Designing a minibinder against a TfoX/Sxy family protein

The binder covers a set of strands and neighbouring loops on a TfoX/Sxy family protein from Pseudomonadota. This surface mixes methionines, cysteines and aromatic rings with several arginines and a lysine.

Target sequence: MPRDPDAFSPGLVAALRHALDSRSDVEERQMFGCLCFMVDAKICLGVKREELLVRLPPARHDEFAEQPGVRELSPQGGMQGYFFIEPDGYARREQWEFWLGEALAYNPQARASPKRKPRAVRIDSED

Starting binder, 65 residues: NRDIEKLREAAEENPEYGDDLRRVIRIAEEPGSPSVLEEAAEIAGGDYGADYLILFISSFLEKNQ

Predicted starting complex, target first:
């Protein structure tokens, strides 16, 4: 029986791929039960089972957390701005467009993940 | 081992997930699961480390609520 309780929703994955298809700065990464869509080398959107992962402005965390179908990544109140959205929270077109719009609008402001310690000082000033 | 030190450094340097990471460390130390902390330390040092670590923390905390 090919039941996989950790499988990503094919419909949700296809919808995200379609929504992001016009961009050249998207990379898919699978990490810890999530299929993440990295935009501009930063986590932006993703899929965990049937839930939609979104990275949103931390300053508006409490506003988003009160919407139906939303759960926080951190139950203790850390990791502000990170949510999973249940199907009831994104099933309508207006909901879908809202979550994607908010996540994509925030992404340019999102902090990039540092790969290593600060780079060695460089004399080469190509800029 | 040095994995705990690396993770505590990451928590100090990254306020976005620092408190949650310190909670992970406390939980993992009590069960005596060094492989969990070793995995987290490897993640912290790799490409996209903070993004991977955020999801690792989320997954870990869900399982250990």

The structures are computed, and every effect on binding comes from a calculation, not an experiment. At the start, the binder's fourth helix lies across the target's Met31, Phe32, Ile43, Leu73 and Met79. Each trial is compared with the reference, meaning the best design so far.

1. E13S/E16D/I57V is expected to hurt, and the model cannot place the variant with confidence. In the reference, binder Glu16 forms a salt bridge with target Arg55, binder Ile57 rests on target Met79, and Glu13 has no steady partner. Asp and Val are each a carbon shorter, so lost reach is a plausible cause. The starting design remains the reference.

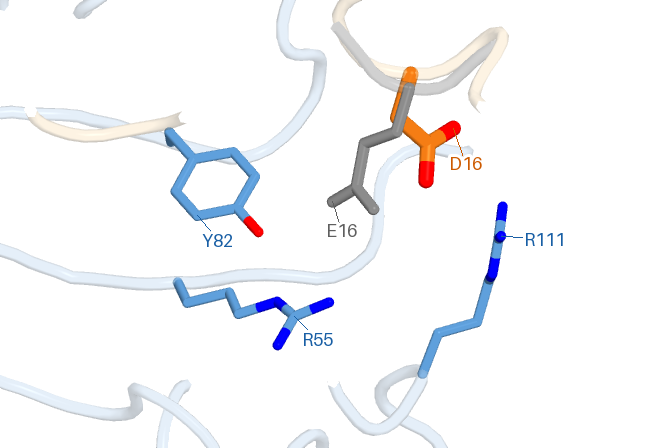
E16D overlaid on the earlier pose near target Arg55, Tyr82 and Arg111, with the old side chain gray, the new one orange and target residues blue. In every panel, a dashed line is a polar contact in that particular model; the discussion ignores those that don't recur across predictions.

2. With G46Y/D47E/L55I, the modelled interaction gets stronger. In the binder's loop, Asp47 only grazes target Lys115, whereas the longer Glu47 forms a salt bridge with target Arg29. In the fourth helix, Ile55 keeps target Met31 and Ile43 but trades Phe32 and Cys34 for Cys36. Tyr46 finds no steady partner. These changes apparently outweigh the loss of binder Tyr17's contact with target Met79 and binder Asp51's bridge to target Arg55. All three mutations carry forward.

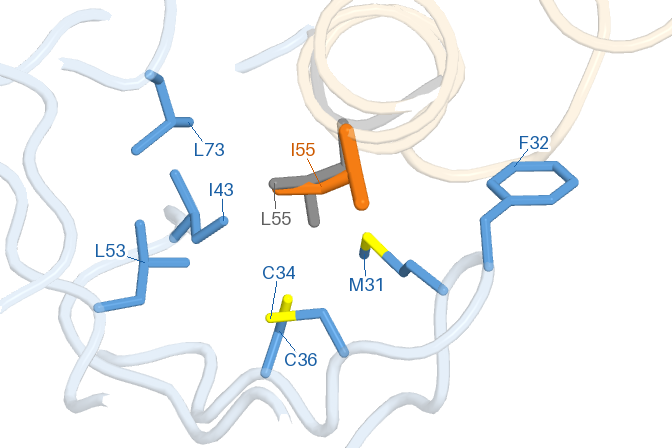
L55I among target Met31, Phe32, Cys34, Cys36 and Ile43.

3. R23S/F56Y/S59D/E62W is more likely to bind, by the model. Binder Glu62 gives up salt bridges to target Lys48 and Arg71, but Asp59 takes over at Lys48. The broad ring of Trp62 lies against target Arg71 and Pro75, and the residue hydrogen bonds to the backbone of Glu72 and Leu73. Binder Ser23 hydrogen bonds to target Gln76, which Arg23 only leaned on, and binder Asp19 and Asp20 gain contacts there too. Tyr56 stays on target Phe32. Binder Tyr17 regains Met79, while binder Ile55 loses target Ile43. The whole set enters the reference.

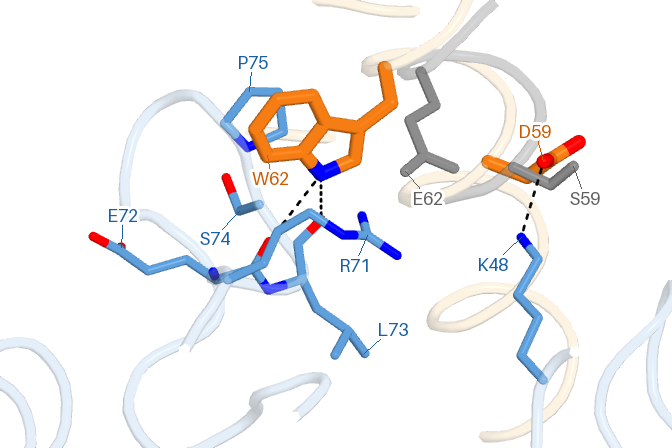
E62W and S59D beside target Lys48, Arg71, Glu72, Leu73 and Pro75.

4. Y17F/A50R is expected to be a stronger binder and becomes the reference. Binder Phe17 sits on target Met79 as the tyrosine does, so the hydroxyl seems dispensable. Arg50, early in the fourth helix, packs against target Ser113, which alanine only brushes. It also brings a positive charge close to target Arg55 and Arg111, normally unfavorable, so the contacts do not fully explain the gain.

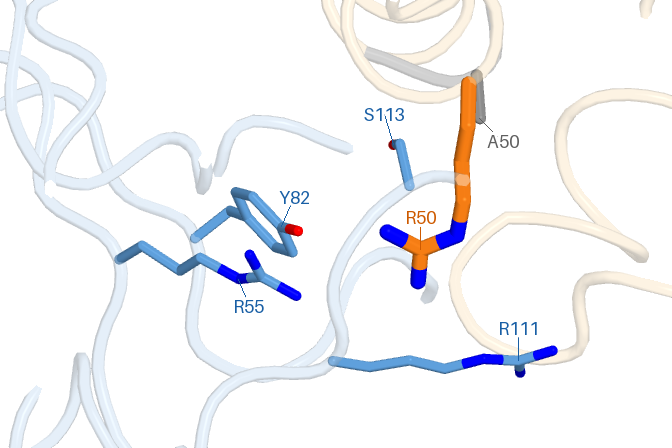
A50R near target Arg55, Tyr82, Arg111 and Ser113.

5. I43R/Y46V/D51E/I54L is expected to hurt badly, with no reliable placement on the target. In the reference, binder Ile43 meets target Phe32 and binder Ile54 meets Met79 and Tyr82. Binder Asp51 fits against target Met31, Met38 and Ile43 while hydrogen bonding to Ser113. A charge beside the phenyl ring, a longer acid or a differently branched side chain could each spoil this fit. The reference stands.

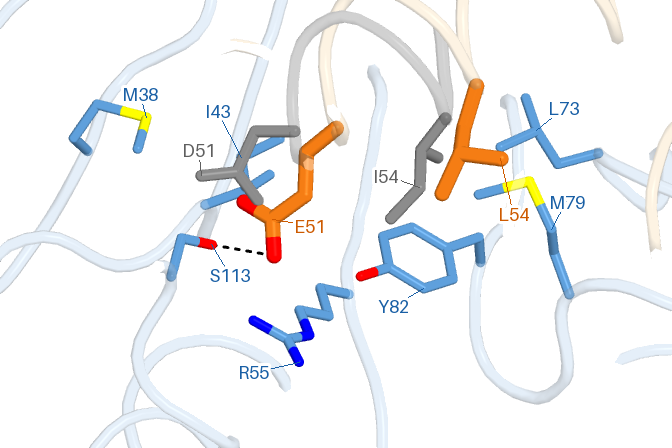
D51E and I54L with target Met38, Ile43, Met79, Tyr82 and Ser113.

6. G45E/Y46I/W62E makes the modelled interaction weaker and is not kept. Binder positions 45 and 46 go from skimming target Arg116 to having no steady contact. Glu62 restores salt bridges to target Lys48 and Arg71 but gives up the tryptophan's packing and backbone hydrogen bonds. Binder Asp19 and Asp20 also lose contacts with target Gln76.

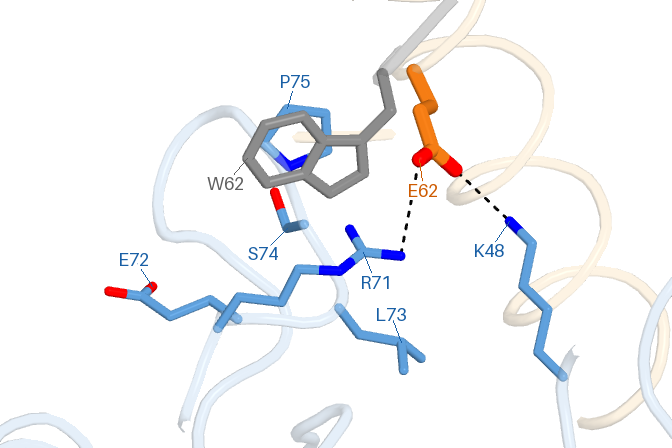
W62E next to target Lys48, Arg71, Leu73 and Pro75.

7. E13Q/S23V/I55Y is far less likely to bind, by the model, and is dropped. No trustworthy complex emerges. Binder Ile55 nestles among target Met31, Cys34, Cys36 and Ile43, where tyrosine may be too bulky. Val23 also lacks a hydroxyl to offer target Gln76. Binder Glu13's hydrogen bond to target Arg111 involves backbone, so that swap is harder to interpret.

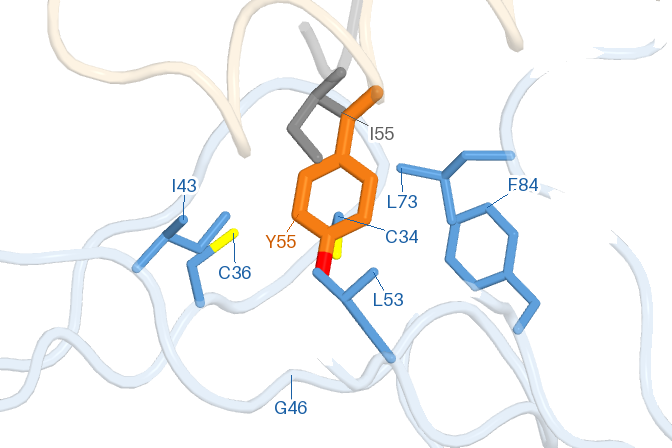
I55Y overlaid on the earlier pose among target Cys34, Cys36, Ile43, Leu53 and Phe84.

8. Y46I/W62E is expected to be a weaker binder, so the reference holds. Binder Glu62 again pairs with target Lys48 and Arg71, and the same Gln76 contacts disappear, along with the backbone hydrogen bond between binder Glu16 and target Met79. Since Gly45 is untouched, the decline in trial 6 does not require G45E.

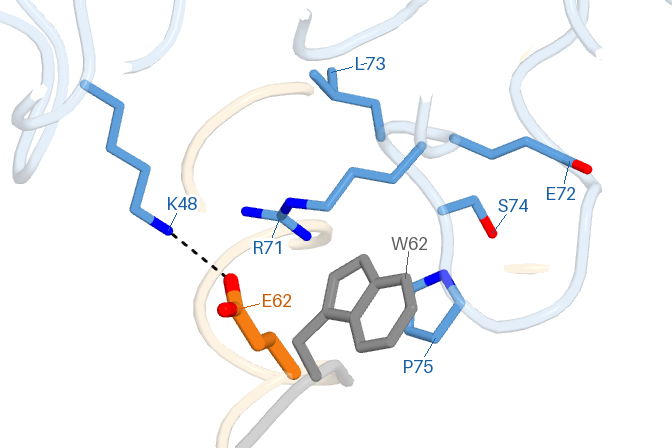
W62E facing target Lys48, Arg71, Glu72 and Pro75.

9. Under E13M/I43T/D51M/L61W, the modelled interaction gets much weaker and the binder's position becomes uncertain. Binder Thr43 offers target Phe32 less nonpolar surface, Met51 lacks the carboxylate that suits target Ser113, and Trp61 adds bulk where leucine rests on target Pro75. Any of these could contribute, and none of the mutations is kept.

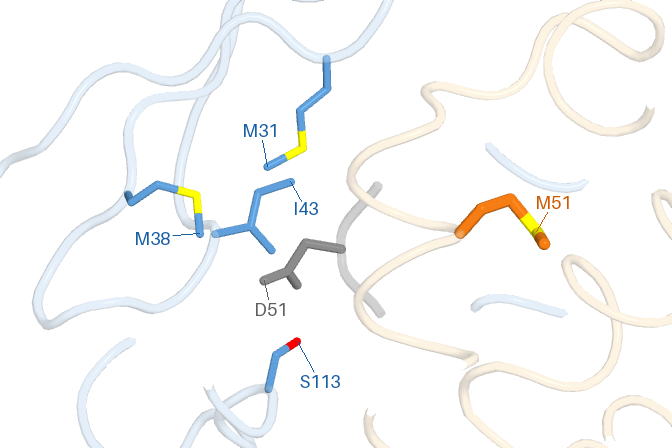
D51M overlaid on the earlier pose near target Met31, Met38, Ile43 and Ser113.

10. G45E/W62E is expected to hurt severely and is set aside. The binder shifts on the target, its Glu62 reaches only target Lys48, and Glu45 has no steady partner. Contacts with target Gln76 are lost again, as is binder Asp51's hydrogen bond to target Ser113. This recurring pattern suggests that Trp62 helps seat the binder along the whole loop around Pro75.

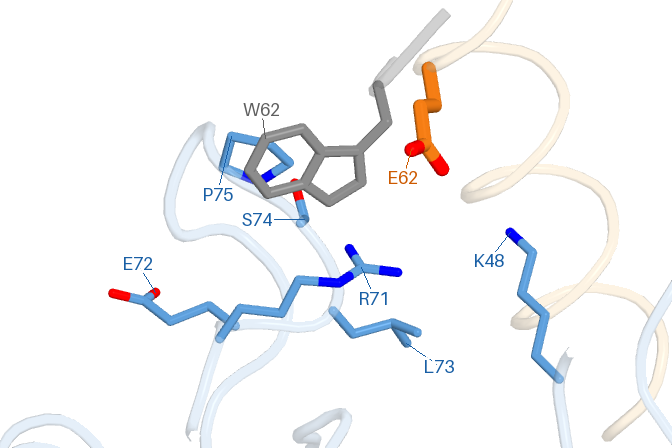
W62E with target Lys48, Arg71, Ser74 and Pro75.

11. G45E/Y46I leaves the modelled interaction about the same, and the reference is unchanged. Binder Glu45 just brushes target Arg116, and Ile46 makes no steady contact. This variant differs from trial 6 only in retaining Trp62, which ties that decline to W62E. The tryptophan's contacts seem worth more than the glutamate's salt bridges.

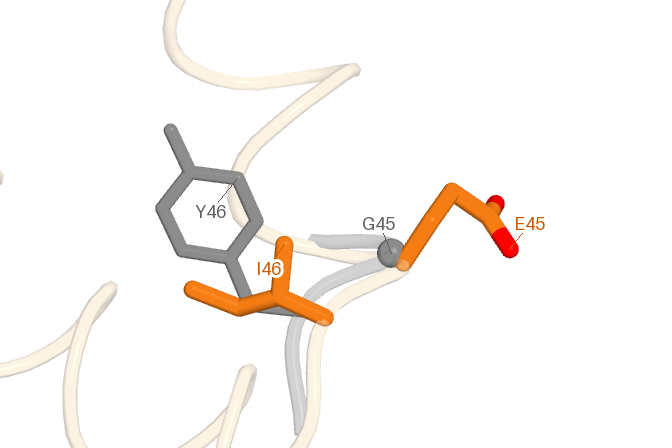
G45E and Y46I, with no target residue close enough to be drawn.

12. A44F/G45E is about as likely to bind as the reference, by the model, and does not replace it. At the end of the third helix, binder Phe44 has no steady target contact, just like alanine. Glu45 settles against target Lys117, while binder Ile55 loses target Cys34. The added ring apparently has nothing to grip.

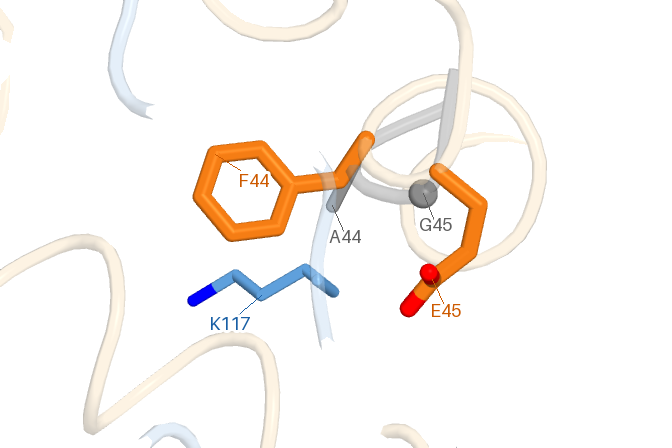
G45E and A44F near target Lys117.

13. P15Y/Y48R/Y52L/S58V is expected to be a much weaker binder, has no dependable docked structure, and is dropped. Binder Tyr48 hydrogen bonds to target Glu27 and lies against Arg29, Met38 and Ala41, so an arginine there might be repelled by Arg29. Leu52 removes a ring from target Met31 and Phe32. Val58 has no hydroxyl to repeat serine's hydrogen bond to the backbone of target Leu73. Binder Pro15 has only a marginal contact to lose.

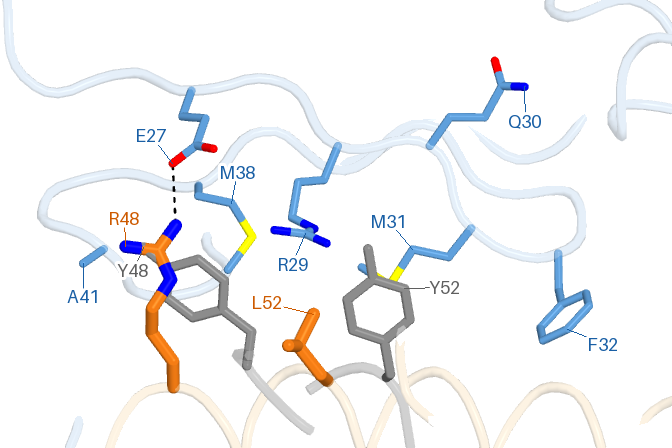
Y48R and Y52L beside target Glu27, Arg29, Met31, Phe32 and Met38.

14. Y48E/S58V is expected to hurt greatly, and again the model cannot settle on a placement. Binder Glu48 loses the ring and would put an acid near target Glu27, while Val58 puts a branched, nonpolar group against target Leu73. Changing just these positions is enough, though their shares are unknown. The reference stays.

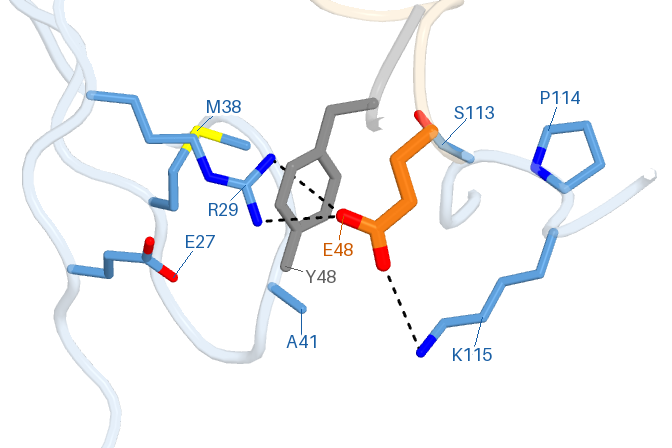
Y48E near target Glu27, Arg29, Met38 and Ala41.

15. D19E/E47D/Y48F/S58A is much less likely to bind, by the model, and is not adopted. Its placement is unreliable despite the conservative swaps. Binder Phe48 and Ala58 lack the hydroxyls suited to target Glu27 and the Leu73 backbone, and Asp47 may fall short of target Arg29. Binder Asp19's bond to target Gln76 involves backbone, leaving the effect of Glu19 unclear.

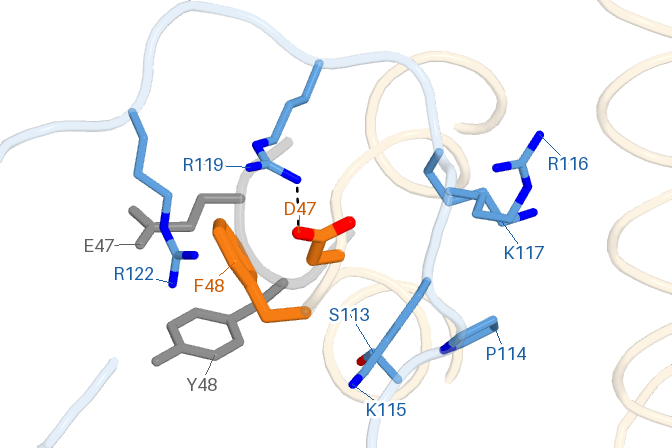
Y48F and E47D with target Ser113, Pro114, Lys115 and Arg116.

16. The modelled interaction gets far weaker with E16A/E47H/Y52W, which yields no convincing complex and is discarded. Binder Ala16 cannot supply glutamate's salt bridge to target Arg55 or its side-chain contacts with Tyr82. His47 removes the negative charge facing target Arg29, and Trp52 may crowd target Met31 and Phe32.

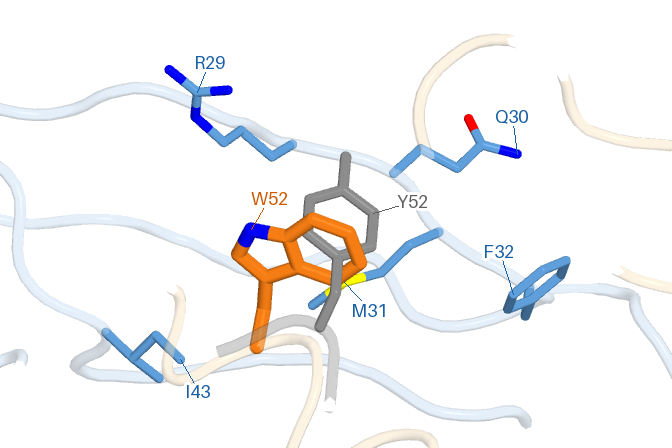
Y52W beside target Arg29, Met31, Phe32 and Ile43.

17. D20Y/I57M is expected to be a far weaker binder, with its position left uncertain, and is not kept. In the second helix, binder Asp20 hydrogen bonds to target Ser74 and Gln76 and touches Met79, a snug polar site that probably cannot take tyrosine. Met57 also replaces a compact, branched contact on Met79 with a flexible one.

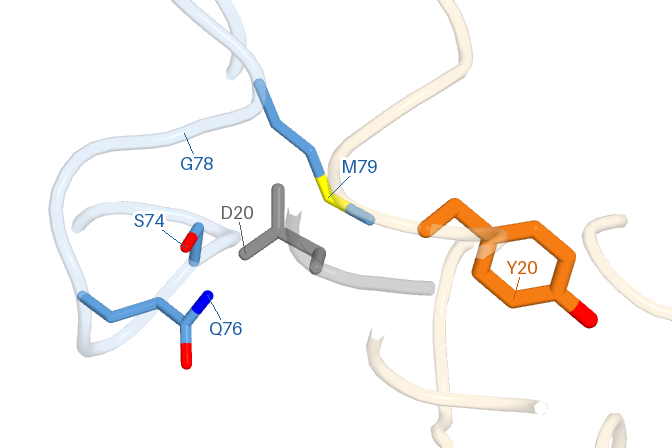
D20Y overlaid on the earlier pose by target Ser74, Gln76, Gly78 and Met79.

The best design is the one from trial 4, carrying Y17F/R23S/G46Y/D47E/A50R/L55I/F56Y/S59D/E62W. It is expected to be a much stronger binder than the start, and its interface is modelled with confidence.

Final binder: NRDIEKLREAAEENPEFGDDLRSVIRIAEEPGSPSVLEEAAEIAGYEYGRDYLIIYISDFLWKNQ

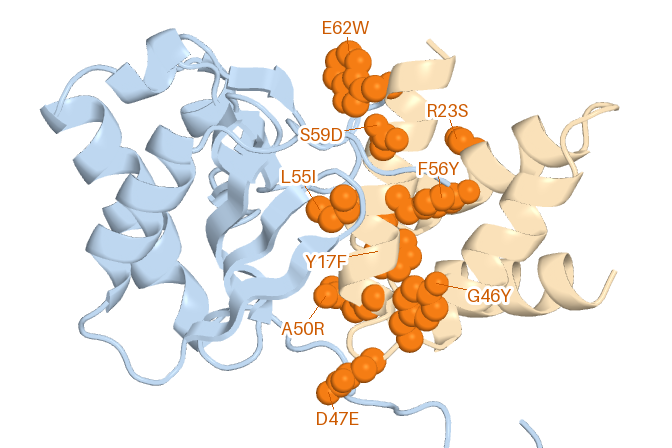
The final complex, with the target pale blue, the binder pale orange and side chains that differ from the start as orange spheres.

The predictions favor a closely fitted nonpolar core. Binder Ile55 meets the target's Met31 and cysteines, binder Ile43, Tyr52 and Tyr56 surround target Phe32, and binder Phe17, Ile54 and Ile57 cover target Met79. The best-supported single choice is tryptophan over glutamate at binder position 62, against target Arg71 and Pro75.

Around that core, they favor acids at binder positions 16, 47 and 59, facing target Arg55, Arg29 and Lys48. Small polar side chains suit binder positions 20, 23, 51 and 58, and tyrosine at 48 offers both a ring and a hydroxyl. These preferences are less certain because the mutations come in groups.

By the model, the things to avoid are extra bulk at snug positions such as 20 and 55, shortened acids at 16 and 47, and removal of the hydroxyls at 48 and 58. The changes tried at binder positions 44 to 46, without other mutations, make little predicted difference.